User: The target is a DUF5783 family protein from Halobacteria: MATFDPEKFEDKYVHYFPELQRAYKNAFNRINEQYDSTLVHAIDQQVLNESEPFYEEGEFRIELPDDPYDRITGVVVEEEQFETVLEAHIEAIEAELERVFNI
The starting nanobody, numbered sequentially, is: QVQLVESGGGLVQAGGSLRLSCAASGFTFPIAAMHWYRQAPGKEREWVAAINTGTGRTHYADSVKGRFTISRDNAKNTVYLQMNSLKPEDTAVYYCNVRARPKSSGPSQYWGQGTQVTVSA

Modelled complex:
Amino acid sequence: MATFDPEKFEDKYVHYFPELQRAYKNAFNRINEQYDSTLVHAIDQQVLNESEPFYEEGEFRIELPDDPYDRITGVVVEEEQFETVLEAHIEAIEAELERVFNI
Amino acid sequence: QVQLVESGGGLVQAGGSLRLSCAASGFTFPIAAMHWYRQAPGKEREWVAAINTGTGRTHYADSVKGRFTISRDNAKNTVYLQMNSLKPEDTAVYYCNVRARPKSSGPSQYWGQGTQVTVSA
Repeated sequence: MATFDPEKFEDKYVHYFPELQRAYKNAFNRINEQYDSTLVHAIDQQVLNESEPFYEEGEFRIELPDDPYDRITGVVVEEEQFETVLEAHIEAIEAELERVFNI
Repeated sequence: QVQLVESGGGLVQAGGSLRLSCAASGFTFPIAAMHWYRQAPGKEREWVAAINTGTGRTHYADSVKGRFTISRDNAKNTVYLQMNSLKPEDTAVYYCNVRARPKSSGPSQYWGQGTQVTVSA
């Protein structure tokens, strides 16, 4: 049973690719069931596609690209609703990363 | 559409060298890591080497350390495997594997069609 190694997470796409896939997939599926699917897909493809997970000071953190709301095209959504769904999606990813790595 | 094209395989005598290439095209998002795998007849696919395309950090299987070198040319989206001091047990189909940053439900990976390497005694 593999133990999470923060130094290996600095090269996460080499060392932890299956774990990343599982965490992101599970988070997406959960959020997609709770919120408007068109918006969830847009956020995933147009915002989170340019995000990066980090592990810092004992916690996972998802770094977002600049101006996330301004990146959305093809979907009409108010900024408040966008922010609500984006925040929920980020929190789901962070939670799934903790779950997958048993921390 | 995503394409991975391996080349450089062939027949070589033991002790010889070959250089494999894997050219990646059709990606609309960053490639995070590139890997080489190999599969000999009747055996399971085996990991050989990896490179982080951002940092250039490399990793090798114990069986190839000191003999194989992975490198990249980010301008061409191409990864190379320099194989020196080849042995008959290196005979296999070599596959390129690309791992991309998150896209639609998270990170995705892609495989090439493979290139045959045959090392004769």

Model: All structures and outcomes here are computed, not measured.

User: I only have budget for variants that improve binding. Does the nanobody with leucine in place of Phe29 and serine in place of Arg99 qualify?

Model: It doesn't; predicted binding is flat. Neither residue at CDR1 position 29 steadily touches the target. In CDR3, Ser99 still meets target Phe17 but loses arginine's hydrogen bond to the target's Tyr13 backbone, which seems dispensable.

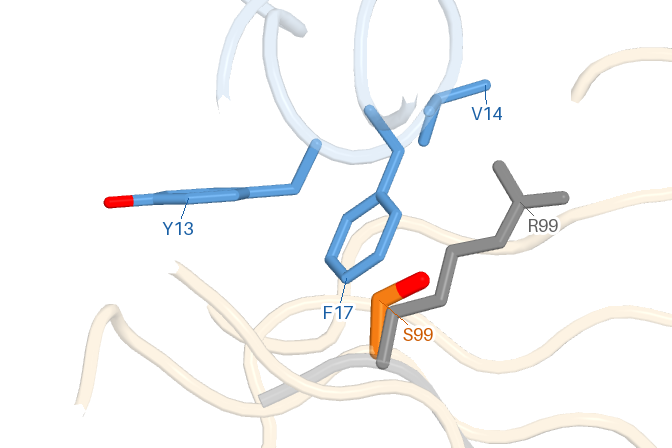
Serine (orange) replaces Arg99 (gray) near target Tyr13, Val14 and Phe17 (blue). Each close-up shows one of several predicted models, with close polar atoms joined by dashes; some don't hold up in repeat predictions, and the text doesn't count them.

User: Is glycine in place of Ser104, with glutamate in place of Gly106, harmful or helpful?

Model: Helpful, the predictions suggest, and both CDR3 replacements enter the baseline. Gly104 keeps the backbone hydrogen bond to target Asp44, which needs no side chain. Glu106 adds a hydrogen bond to target Gln45, and binder Lys103 now rests against target Asn49. Either replacement could be responsible.

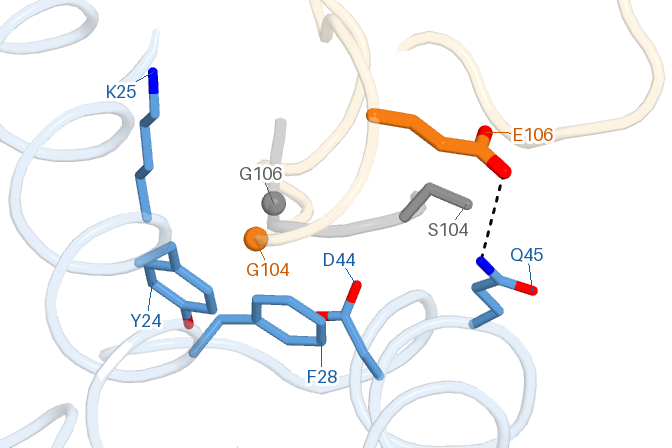
Gly104 and Glu106 overlay the old binder near target Phe28, Asp44 and Gln45.

User: Is lysine in place of Ala100, with methionine in place of Gln109, a downgrade from that baseline?

Model: No, a predicted lateral move. In CDR3, position 100 still only grazes target Phe17, and methionine lies against that ring as glutamine does. Binder Glu106 loses its hydrogen bond without evident cost.

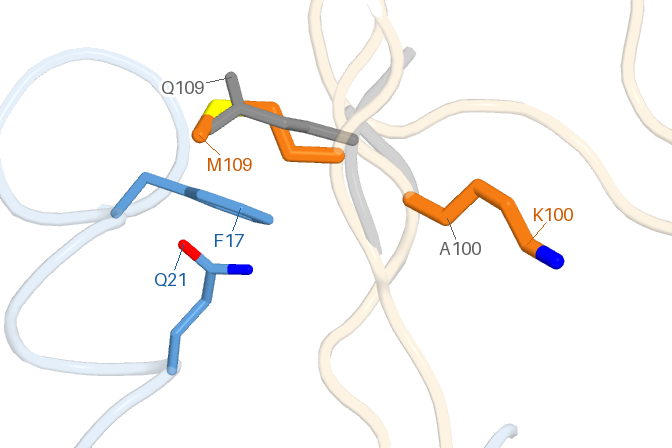
The Lys100 and Met109 replacements appear with target Phe17 and Gln21.

User: Does asparagine in place of Glu106 earn a share of my budget?

Model: It doesn't; modelled binding is level. The pose shifts, and Asn106 trades the bond to target Gln45 for one to the target's Gln21 backbone, plus contact with Tyr24. Binder Arg57 gains a salt bridge to target Glu10, while binder Pro102 loses packing. These changes may cancel.

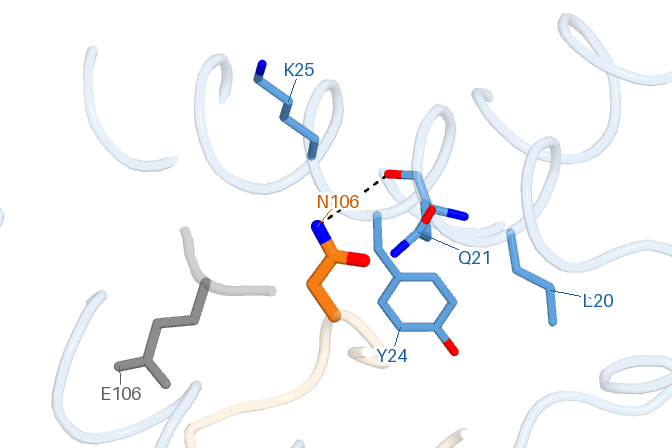
The Asn106 replacement overlays the old binder near target Gln21 and Tyr24.

User: Does isoleucine in place of Arg99, with serine in place of Gly104, hurt or help?

Model: It is predicted to hurt. Ile99 keeps contact with target Phe17, but its hydrocarbon side chain cannot hydrogen-bond to the target's Tyr13 and Val14 backbone. Ser104 actually adds contacts with target Phe28 and Asp44. Since Ser99 is tolerated without arginine's bonding, the contacts leave this decline unexplained.

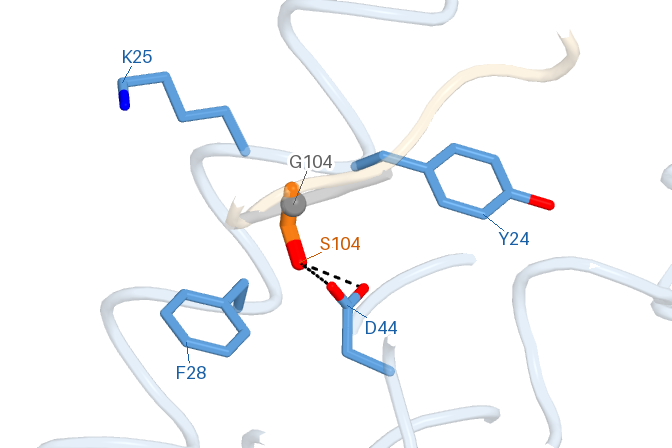
Serine replaces Gly104 near target Phe28 and Asp44.

User: Should glycine in place of Ser108 count as a downgrade?

Model: No, essentially a sideways step in the predictions. Either residue merely brushes target Phe17 and Gln21, so this CDR3 side chain probably contributes little.

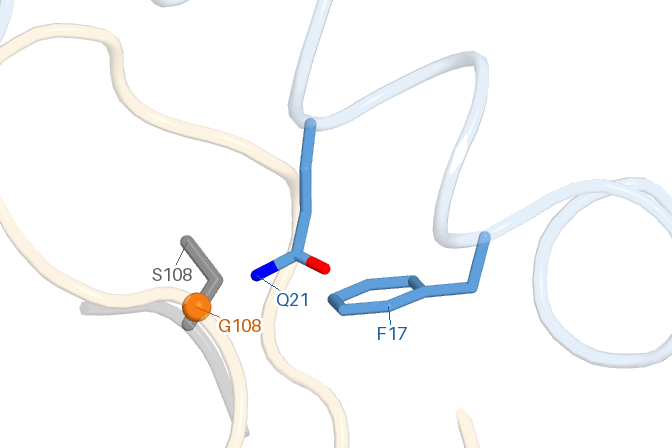
Glycine replaces Ser108 beside target Phe17 and Gln21.

User: Is phenylalanine in place of both Gly104 and Gln109 worth funding?

Model: No; expected binding falls sharply, and no reliable pose emerges. In the baseline, Gly104 lies close enough to target Asp44 for a backbone bond, so a ring might crowd it. The replacement at 109, beside target Phe17, could also be at fault.

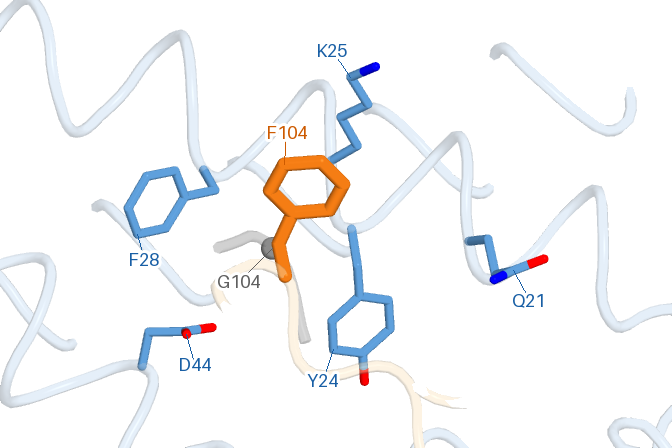
Phenylalanine replaces Gly104 near target Tyr24, Phe28 and Asp44.

User: Is phenylalanine in place of Arg99, with tryptophan in place of Gln109, harmful or helpful?

Model: Very harmful, by prediction, leaving the pose uncertain. Both original side chains are flexible and lean on target Phe17. Two rigid rings may not fit there, and neither offers arginine's bonding to the target backbone.

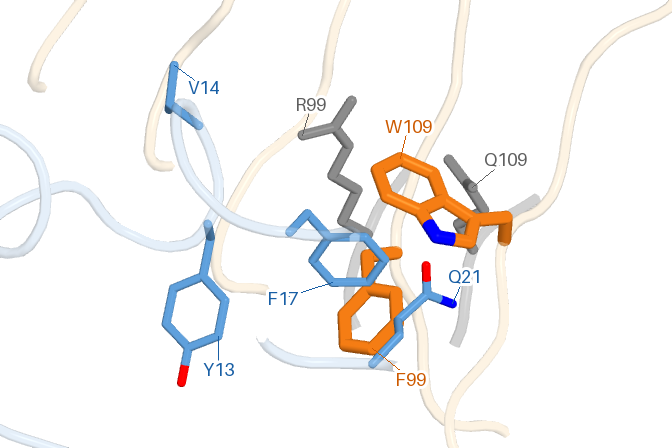
Phe99 and Trp109 are laid onto the earlier pose near target Tyr13 and Phe17.

User: Would isoleucine in place of Ala32, with threonine in place of Ser108, be a step down?

Model: No, computed binding is about equal. In CDR1, Ile32 sits against target Tyr13 as alanine does. Thr108 turns a glancing contact into a hydrogen bond with target Gln21, without visible benefit.

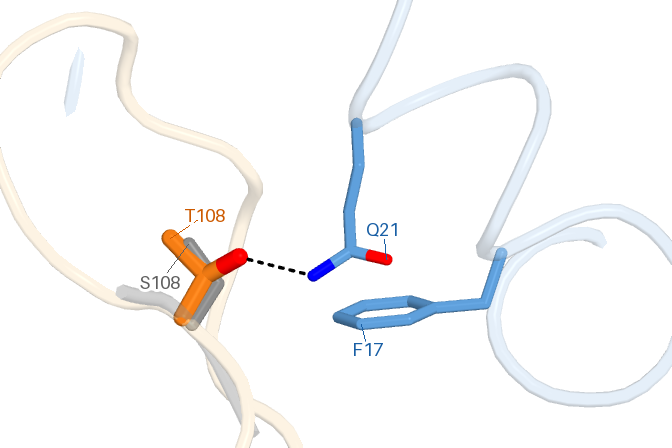
Threonine replaces Ser108 near target Phe17 and Gln21.

User: Does proline in place of Ala32, with aspartate in place of Gly104, make the budget?

Model: It doesn't; predicted binding goes down, with no dependable pose. Aspartate brings negative charge to a position that bonds to target Asp44, so repulsion is plausible. Proline could also distort CDR1 where it meets target Tyr13.

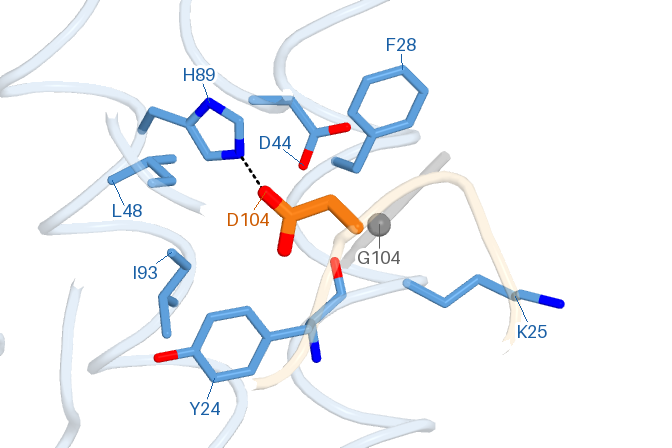
Aspartate replaces Gly104 near target Phe28, Asp44 and Leu48.

User: Does glutamine in place of Arg101, with lysine in place of Ser108, help or harm?

Model: It harms modelled binding greatly, and the binder finds no clear placement. In the baseline's CDR3, Arg101 touches target Tyr13, bonds to the Ser51 backbone and forms a salt bridge with Glu52. Neutral glutamine cannot make that bridge, though the long Lys108 might also interfere.

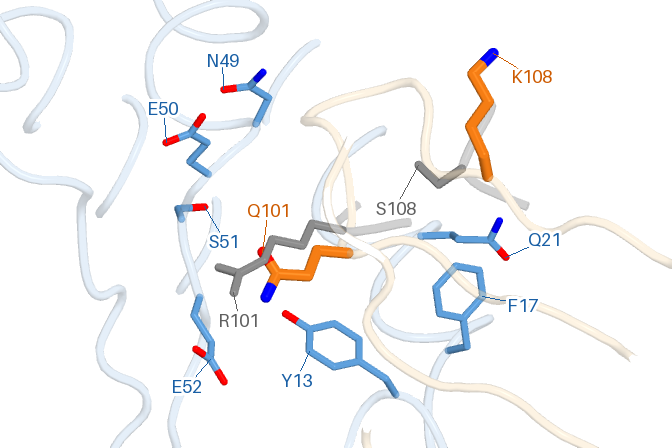
The Gln101 and Lys108 replacements appear with target Tyr13, Gln21 and Glu52.

User: Is phenylalanine in place of Arg99, with lysine in place of Glu106, a downgrade?

Model: Yes, a large predicted downgrade, with no trustworthy pose. Lysine reverses the charge of the residue that bonds to target Gln45. Both variants containing Phe99 fare badly, hinting that a ring fits poorly beside target Phe17, though neither isolates it.

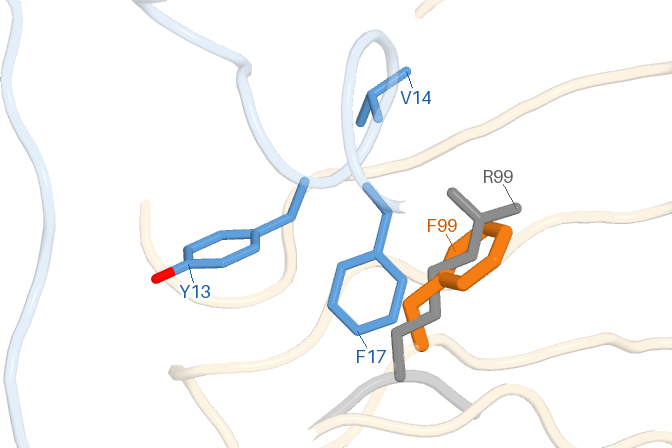
Phenylalanine replaces Arg99 near target Tyr13, Val14 and Phe17.

User: Can I justify paying for proline in place of Ala100 and lysine in place of Arg101?

Model: No; expected binding is flat. Pro100, like alanine, hardly reaches target Phe17. Lys101 gives up the contacts with target Tyr13 and Ser51 but preserves the salt bridge to Glu52, which may suffice in this arrangement.

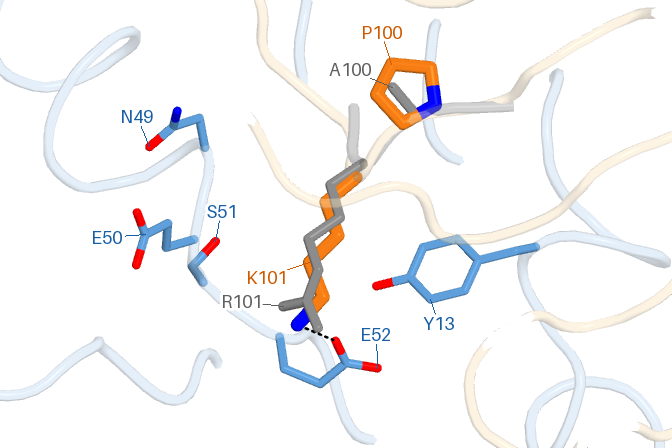
The Pro100 and Lys101 replacements appear with target Tyr13, Ser51 and Glu52.

User: Is valine in place of Ala32 harmful or helpful?

Model: Helpful, according to the predictions, so Val32 joins the baseline. Both residues touch target Tyr13, and valine may fill the space beside the ring better. The contacts don't explain why the larger Ile32, paired with Thr108, brings no gain.

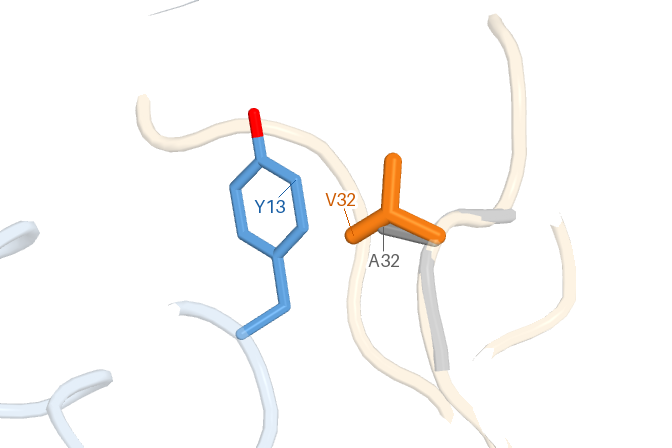
Valine replaces Ala32 beside target Tyr13.

User: Is aspartate in place of Lys103, with glycine in place of Ser105, a step back?

Model: Yes, a large one in the modelling, which yields no convincing pose. In the baseline's CDR3, Lys103 rests on target Asn49, while Ser105 touches target Phe28 and hydrogen-bonds to Asp44 and Gln45. Glycine removes that side chain and may loosen the loop, and aspartate may be repelled by this acidic surface.

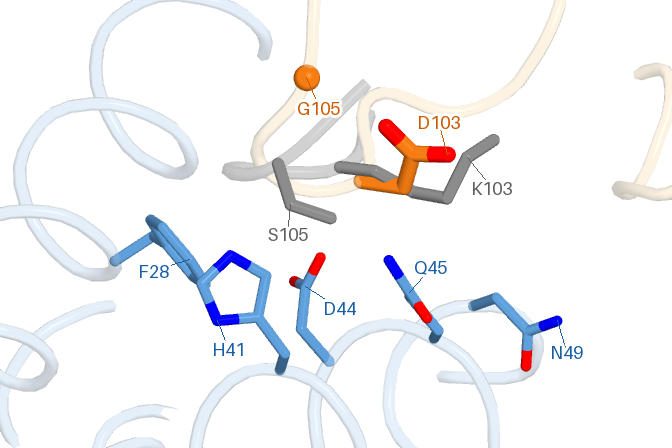
The Asp103 and Gly105 replacements appear with target Phe28, Asp44 and Asn49.

User: Does glycine in place of Ala33, with arginine in place of Ser105, qualify for funding?

Model: It doesn't; predicted binding drops steeply. In CDR1, Gly33 loses alanine's contact with target Tyr13. Arg105 reaches target His41 and keeps the Phe28 contact and the backbone bond to Asp44, but loses serine's other hydrogen bonds. Lost packing or arginine's bulky charged group could be responsible.

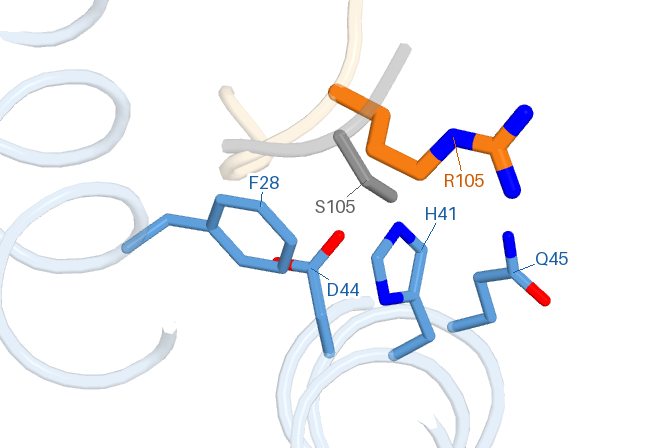
Arginine replaces Ser105 near target Phe28, His41 and Asp44.

User: Does lysine in place of both Pro30 and Arg99 hurt or help?

Model: It helps predicted binding, and both enter the baseline. In CDR1, Lys30 loses proline's contact with target Glu50. Lys99 still leans on target Phe17 but drops arginine's bonds to the target backbone. These losses don't explain the gain, though the added positive charge at 30 might suit an acidic target.

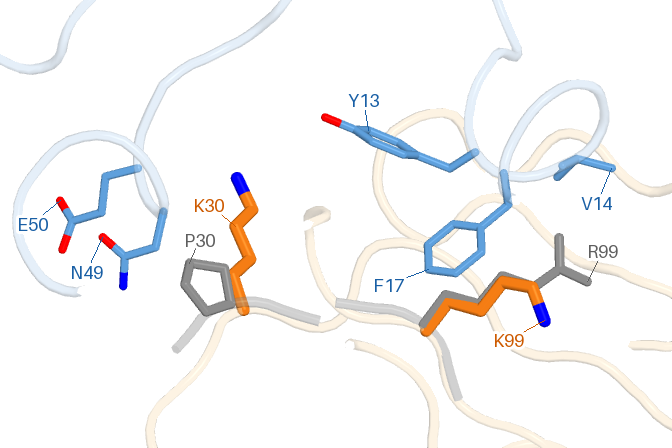
The Lys30 and Lys99 replacements appear with target Phe17 and Glu50.

User: Should valine in place of Arg101, with leucine in place of Ser105, be considered a downgrade?

Model: No, a predicted upgrade, and both are kept. Val101 gives up the salt bridge to target Glu52, nestles against target Tyr24, Asn49 and Pro53, and bonds through its backbone to Tyr13. Leu105 sheds serine's hydrogen bonds but stays on target Phe28. Binder Ile31 now meets target Tyr13, Glu52 and Phe54, while binder Val32 leaves Tyr13. Nonpolar packing appears to outweigh the lost polar bonds, though neither replacement is tested alone.

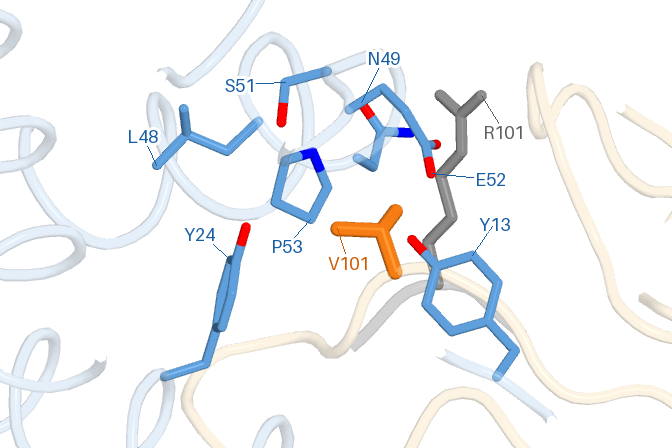
Valine replaces Arg101 near target Tyr13, Tyr24, Asn49 and Pro53.

User: Which design comes out best, and what does this target want?

Model: That last variant, predicted to bind far better than the start, carries Lys30, Val32, Lys99, Val101, Gly104, Leu105 and Glu106: QVQLVESGGGLVQAGGSLRLSCAASGFTFKIVAMHWYRQAPGKEREWVAAINTGTGRTHYADSVKGRFTISRDNAKNTVYLQMNSLKPEDTAVYYCNVKAVPKGLEPSQYWGQGTQVTVSA

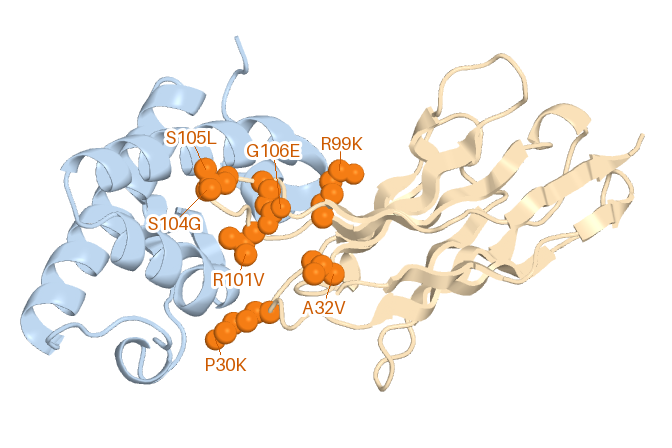
The final complex shows the target in pale blue, the binder in pale orange and changed side chains as orange spheres.

The predictions favor small or aliphatic side chains against the target's aromatic residues: binder Ile31 and Ala33 on Tyr13, Val101 and Pro102 on Tyr24, and Leu105 on Phe28. Valine is favored at 32, despite ending without direct contact. Target Phe17 suits the flexible Lys99 and Gln109, alongside Pro107. Glycine at 104 supplies the backbone bond to target Asp44. The unaltered CDR2 offers polar partners, Asn52, Arg57 and His59, to the target's acidic Glu10 and Asp11 patch, while binder His35 bonds to the target's Tyr13 backbone.

The predictions disfavor variants with rings at binder positions 99, 104 or 109, aspartate at 103 or 104, glutamine at 101, glycine at 33, or glycine or arginine at 105, though each comes paired with another replacement. Extra hydrogen bonds alone are a poor guide to predicted binding here.